User: The target is small ribosomal subunit protein bS18 from Katanobacteria: MAKKQKRKQPSQKTQNAALRTTCWFCDHDVTPDYKDPKTLGYFLTPRGRVLPRHITSVCASCQRGLAVQIKRARQLALIR

The starting nanobody, numbered sequentially like the target, is: EVQLVESGGGLVQAGGSLRLSCVASGIISSYLGMAWYRQPPGNERDWVATIFDGKPHYADSVKGRFTVSRDNAKNTLYLQMNSLEPEDTATYYCWDNGNRIWGQGTLVTVSS

Folding the sequences together gives this model.
């Protein structure tokens, strides 16, 4: 083994100087949740489609969760 | 009850400018996203611009000509429209993501 590639530790994330997270869910320590349709609604167009990430800046992981939770909320008639 | 009231529409010649305002009345809360849509005569309502979490976004047809902004102290969303073209003729509507409501619209007519 020539040399172990060290994984960039958490320092890959700058701490104080650039603490801006663009993902609203990560910034607020919130996960998408079908039981909170008001929060889900912030991320919907007027026609009820999920807003794309280039508008909301939601990270990929949270975007996948958001889509799942919106689908579940619709199945349960908690949102349209 | 929150209501949105648009104003600032009117008749303007091509190449001109207008500034639209959308005043929110009622209980003031932090809005995550607000947007402008427009409905050309005889057509569907099309997206124009959104301000989401403080960041503006635009439809390709208006990039570089329109600027969306928000004054939180006045509960007012603005749309500065420059270099207007006849294709911009439409009724412009304000939309609030948080309350999921529309304003009544303001008519913009751009003559050639």
């Amino acid at each position: 083994m020539a040399k172990k590639q060290k994984r960039k530790q958490p320092s890959q994330k700058t701490q104080n100087a650039a603490l801006r997270t663009t993902c609203w869910f990560c910034d607020h320590d919130v996960t998408p949740d079908y039981k909170d349709p008001k929060t889900l609604g912030y991320f919907l167009t007027p026609r009820g489609r999920v807003l794309p990430r280039h508008i909301t800046s939601v990270c990929a992981s949270c975007q996948r969760g958001l889509a799942v939770q919106i689908k579940r909320a619709r199945q349960l008639a908690l949102i349209r | 009850e929150v209501q949105l009231v648009e104003s600032g529409g009117g008749l303007v010649q091509a190449g001109g400018s207008l500034r639209l305002s959308c005043v929110a009345s009622g209980i003031i809360s932090s809005y995550l996203g607000m947007a402008w849509y427009r409905q050309p005569p005889g057509n569907e309502r099309d997206w124009v611009a959104t301000i989401f979490d403080g960041k503006p976004h635009y439809a390709d047809s208006v990039k570089g000509r329109f600027t969306v902004s928000r004054d939180n102290a006045k509960n007012t969303l603005y749309l500065q429209m420059n270099s207007l073209e006849p294709e911009d003729t439409a009724t412009y509507y304000c939309w609030d993501n948080g309350n999921r409501i529309w304003g009544q619209g303001t008519l913009v007519t751009v003559s050639s």

Model: All structures and outcomes here are computed predictions rather than measurements.

User: Would G98→T in the binder's CDR3 count as affinity-maturing?

Model: Yes, predicted affinity improves, and T98 is kept. Glycine only grazes target Y42, whereas threonine has a side chain to rest against it. Binder N97 also gains a hydrogen bond to the target's L44 backbone.

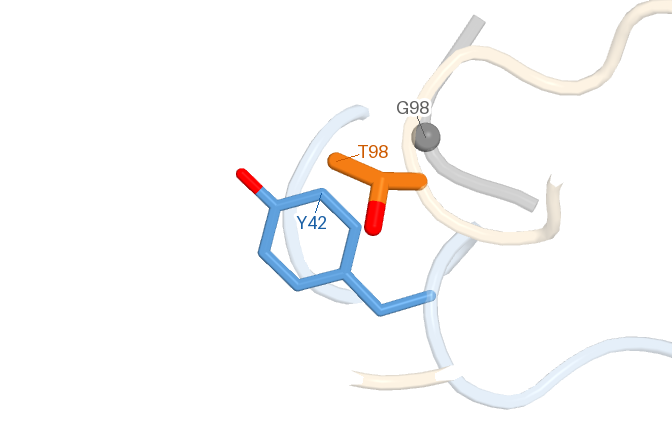
G98→T beside target Y42, with the old residue gray, the new orange and target residues blue. Each close-up shows one of several predicted models, with close polar atoms joined by dashes; a bond that most other predictions lack is treated as absent in the text.

User: Does H57→Y in CDR2 reduce binding?

Model: Yes, predicted binding falls, so H57 stays. Histidine touches target I55 and hydrogen-bonds to its backbone. Tyrosine still touches I55 but contacts and bonds to target H54 instead. That exchange doesn't clearly explain the loss; the larger ring may fit less well.

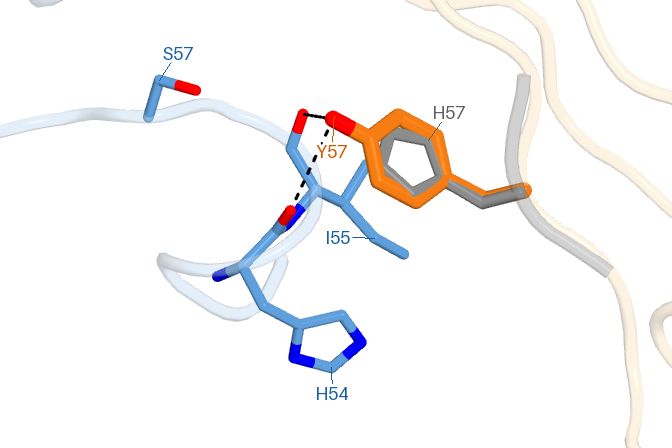
H57→Y with target H54, I55 and S57.

User: Is R100→V in CDR3 harmful or helpful?

Model: Very harmful in the prediction, so it is dropped. Arginine hydrogen-bonds to the target backbone at G41, L44 and T45. Valine's short, nonpolar side chain cannot do that, and it meets only target R80.

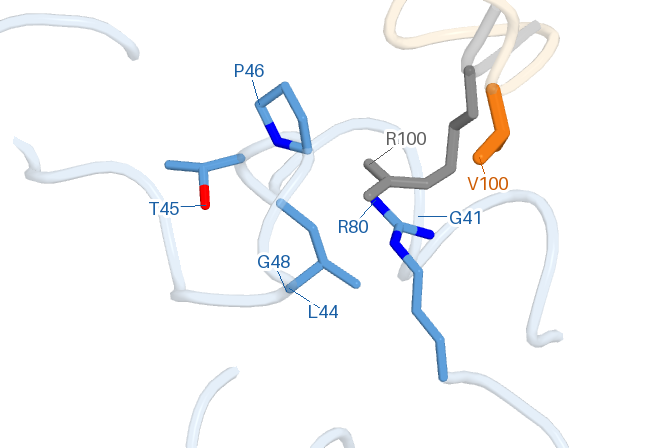
R100→V with target G41, L44, T45 and R80.

User: Would R100→Y mature affinity?

Model: No, predicted affinity erodes sharply, and R100 stays. Tyrosine retains contact with target G41 and L44 and the G41 backbone bond, but loses the bonds to L44 and T45. A hydroxyl probably cannot replace arginine's spread of hydrogen-bond donors.

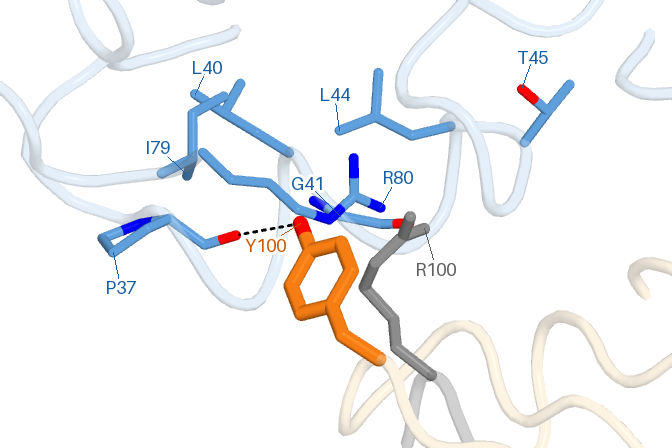
R100→Y with target G41, L44 and T45.

User: Does L32→F in CDR1 weaken binding?

Model: No, it strengthens predicted binding and joins the best design so far. Both side chains nestle against target W24, Y42 and F43, but a ring may fit this aromatic patch more closely. Binder Y31 also reaches W24, while binder H57 loses its backbone bond.

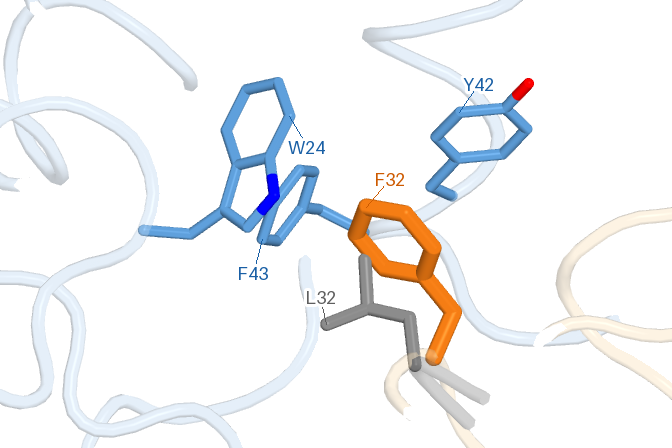
L32→F with target W24, Y42 and F43.

User: Does F52→I + W95→F + R100→T help or harm the complex?

Model: It does great predicted harm and is discarded. No reliable binding arrangement emerges. Previously, F52 in CDR2 covered target F43, L51, I55 and T56, while W95 in CDR3 lay against target P46. Both shrink, and R100's bonding group disappears. The earlier mutants make R100 a suspect, but blame cannot be divided.

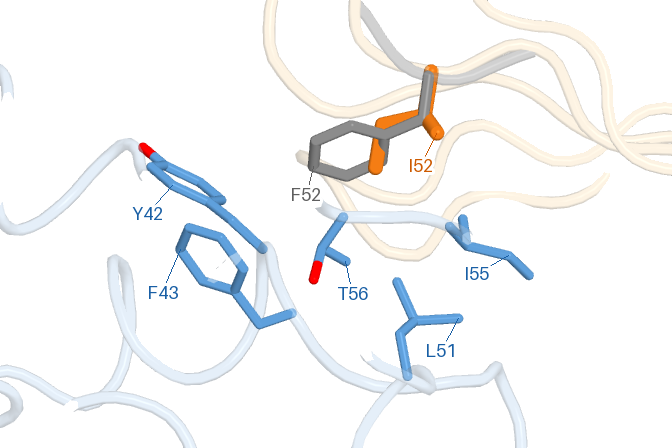
F52→I overlaid on the earlier design's pose, near target F43, L51, I55 and T56.

User: Would F32→S + G33→S + G54→D be affinity-maturing?

Model: No, computed affinity drops steeply, and none is kept. S32 gives up the target's aromatic patch, and neighboring S33 merely brushes Y42. Position 54 in CDR2 has no lasting contact either way. Binder F52 trades target I55 for W24, among other shifts. Lost hydrophobic contact plausibly contributes, though the swaps are not separated here.

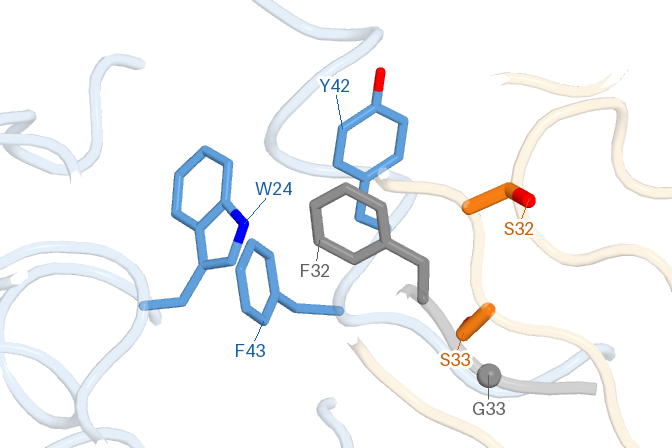
F32→S and G33→S with target W24, Y42 and F43.

User: Does F52→L + H57→Y + T98→K reduce binding?

Model: Yes, predicted binding falls greatly, so the mutant is set aside. These positions previously met the target's F43/L51/I55/T56 patch, I55 and Y42, respectively. The mutant cannot be placed with confidence, so its contacts explain nothing, though H57→Y was already unfavorable alone.

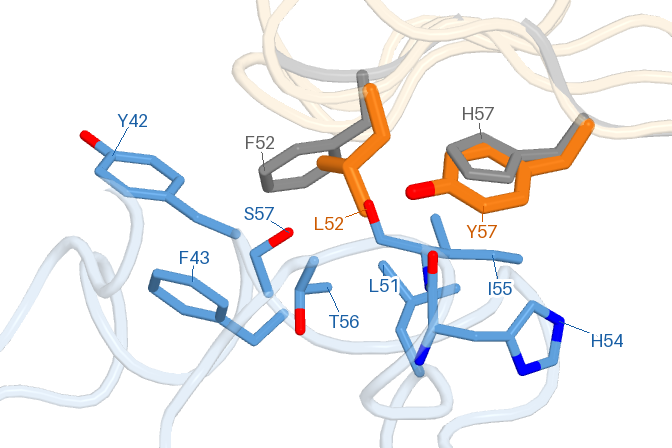
F52→L and H57→Y overlaid on the earlier design's pose, near target F43, L51, H54 and I55.

User: Is F32→L + H57→T + R100→L harmful or helpful?

Model: Harmful, by prediction, and it is not adopted. L32 retains the aromatic patch and T57 retains target I55, but L100 forfeits arginine's backbone bonds and only skims target G41. Binder K55 gains hydrogen bonds to target H54 and S57, which may soften the loss without offsetting it.

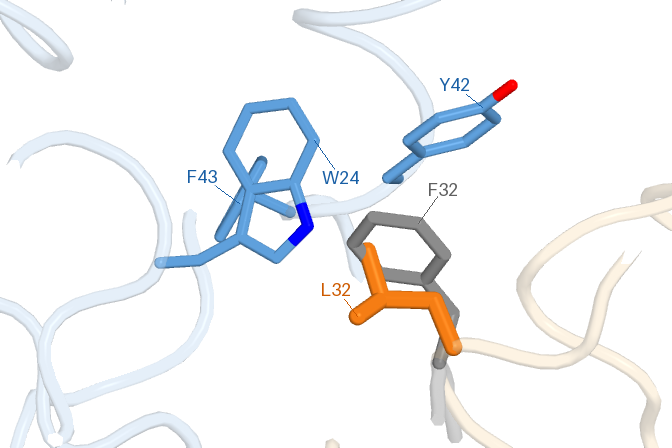
F32→L with target W24, Y42 and F43.

User: Would F32→S alone mature affinity?

Model: No, modelled affinity erodes, so F32 stays. Small, polar serine loses contact with target W24, Y42 and F43, suggesting that this surface prefers a hydrophobic partner. The drop is milder than with G33→S + G54→D included, so that pair probably added harm.

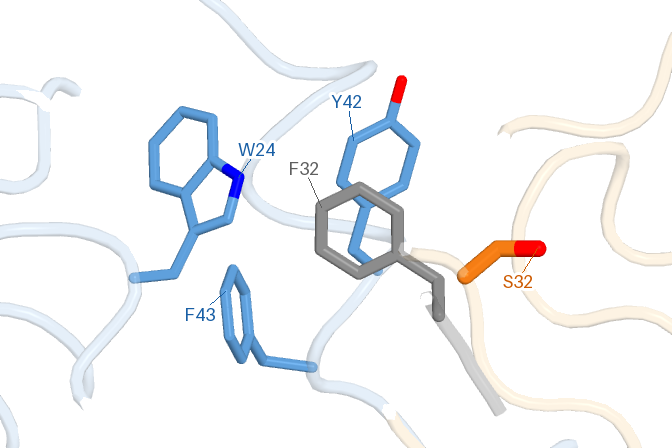
F32→S with target W24, Y42 and F43.

User: Does F32→V + F52→W + T98→S lower binding?

Model: No, predicted binding rises, and this becomes the best design so far. V32 retains only target Y42, which S98 also touches. W52 covers target F43, L51, I55 and T56 as phenylalanine did, perhaps more fully. Binder Y31 moves from target W24 to R20, and binder D53 forms a salt bridge with R20. No single swap can take the credit.

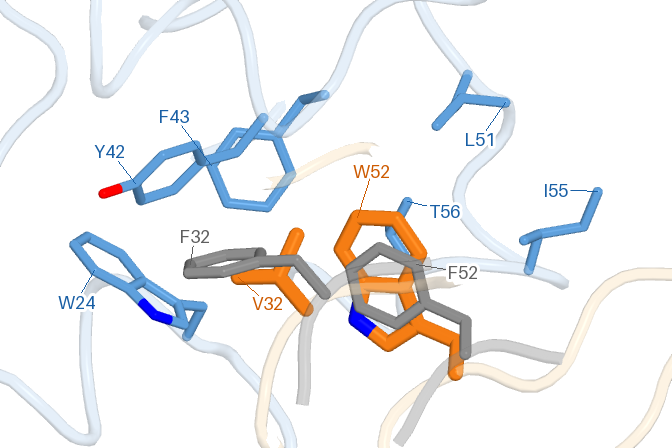
F52→W and F32→V with target W24, Y42, F43, L51, I55 and T56.

User: Is D53→I in CDR2 harmful or helpful?

Model: Neither; it is predicted to be roughly neutral, and D53 stays. Isoleucine loses the salt bridge to target R20 and just grazes target T22, while binder Y31 also leaves R20. Those R20 contacts therefore seem dispensable.

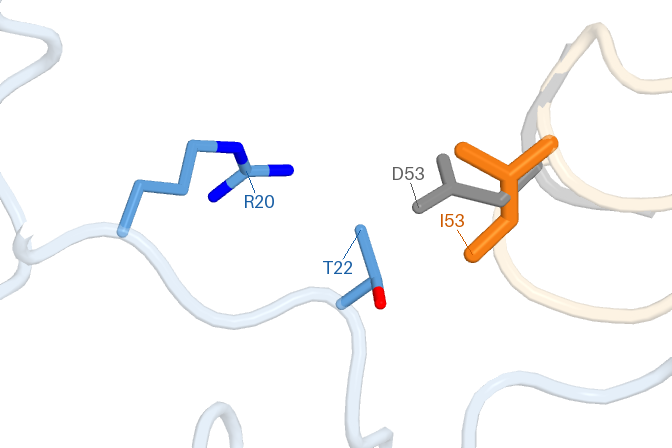
D53→I with target R20 and T22.

User: Would T50→F in CDR2 be affinity-maturing?

Model: No, predicted affinity declines, so T50 remains. Threonine scarcely reaches target I55, whereas phenylalanine presses against L51 and I55, and binder Y31 regains target W24. The added contacts don't explain the decline; the ring might crowd a patch that binder W52 already occupies.

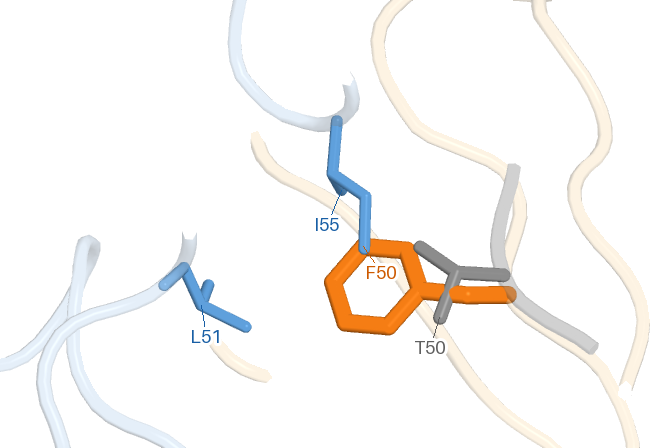
T50→F with target L51 and I55.

User: Does W52→Y reduce binding?

Model: Yes, in the prediction it does, and W52 stays. Tyrosine keeps target L51, I55 and T56 and bonds to the Y42 backbone, but loses F43. Binder N97 gains a backbone bond to target G41, and the R20 salt bridge goes. Hydrophobic coverage seems to matter more here than added hydrogen bonds.

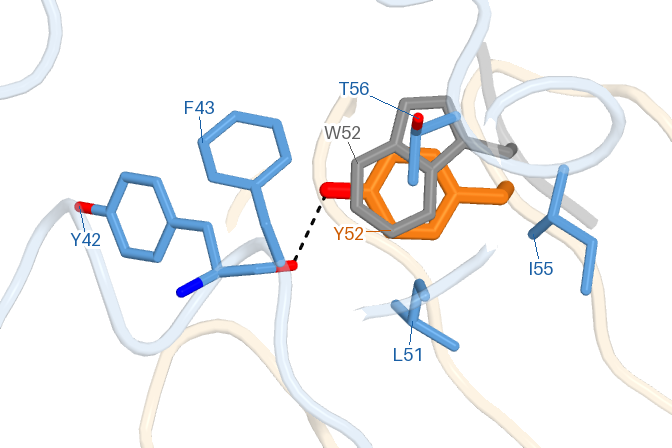
W52→Y with target Y42, F43, L51, I55 and T56.

User: Is Y31→K + D53→E + N97→D helpful or harmful?

Model: Severely harmful as modelled, so it is rejected. No trustworthy pose is found. Binder Y31 and D53 previously met target R20, which lysine might repel. N97 bonded to the target's Y42 and L44 backbone, and aspartate lacks its amide donor. Either explanation is only an inference.

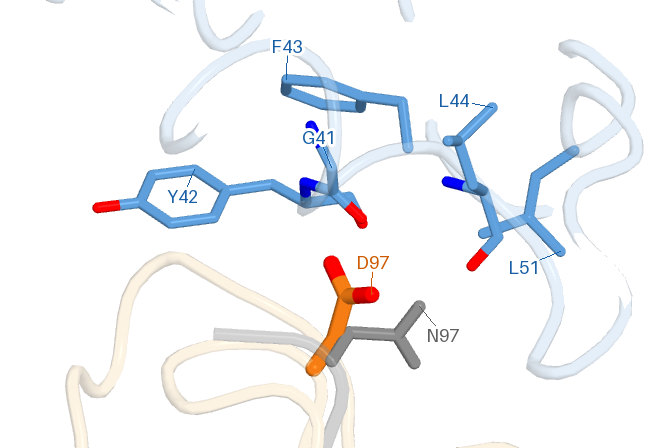
N97→D overlaid on the earlier design's pose, near target G41, Y42, F43 and L44.

User: Would H57→V mature affinity?

Model: No, predicted affinity stays about flat, and H57 is retained. Valine keeps the contact with target I55 but loses the backbone bond. Binder W47 and T50 close in on I55, and binder K55 bonds to the target's H54 backbone, possibly compensating.

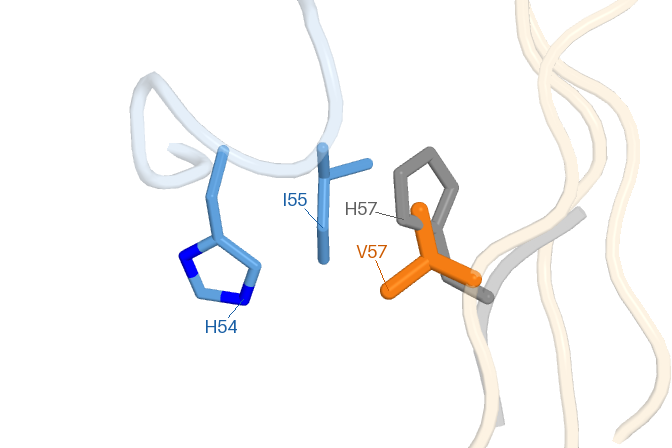
H57→V with target H54 and I55.

User: Which design comes out best overall?

Model: The one carrying L32→V + F52→W + G98→S relative to the start. It is predicted to bind far better, with a confidently modelled interface: EVQLVESGGGLVQAGGSLRLSCVASGIISSYVGMAWYRQPPGNERDWVATIWDGKPHYADSVKGRFTVSRDNAKNTLYLQMNSLEPEDTATYYCWDNSNRIWGQGTLVTVSS

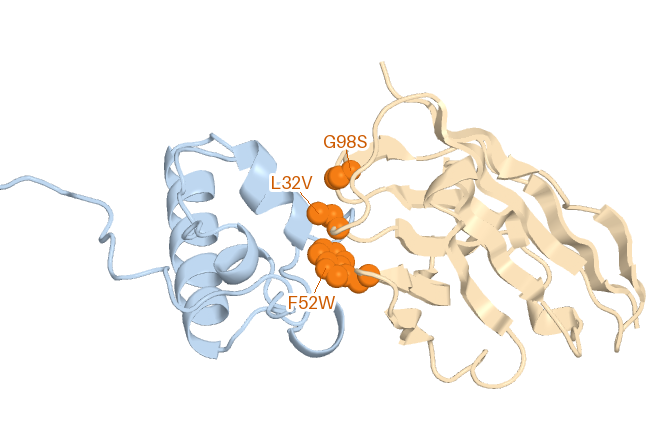
The final complex, with the target pale blue, the binder pale orange and side chains differing from the start as orange spheres.

User: What does this target want from a binder?

Model: The predictions favor arginine at binder position 100, bonding to the target backbone at G41, L44 and T45, with N97 bonding nearby at Y42 and L44. They favor a large hydrophobic ring at 52, tryptophan in the best design, over target F43, L51, I55 and T56. Target Y42 suits a hydrophobic residue at 32 and a small serine or threonine at 98.

Binder Y37, W95 and W102 surround target P46, and binder E44 pairs with target R47, though none is tested alone. Positions 53 and 57 look more tolerant, accepting isoleucine and valine respectively.

The predictions argue against replacing R100, serine at 32, phenylalanine at 50, and tyrosine at 52 or 57. Extra contacts alone do not ensure better predicted binding.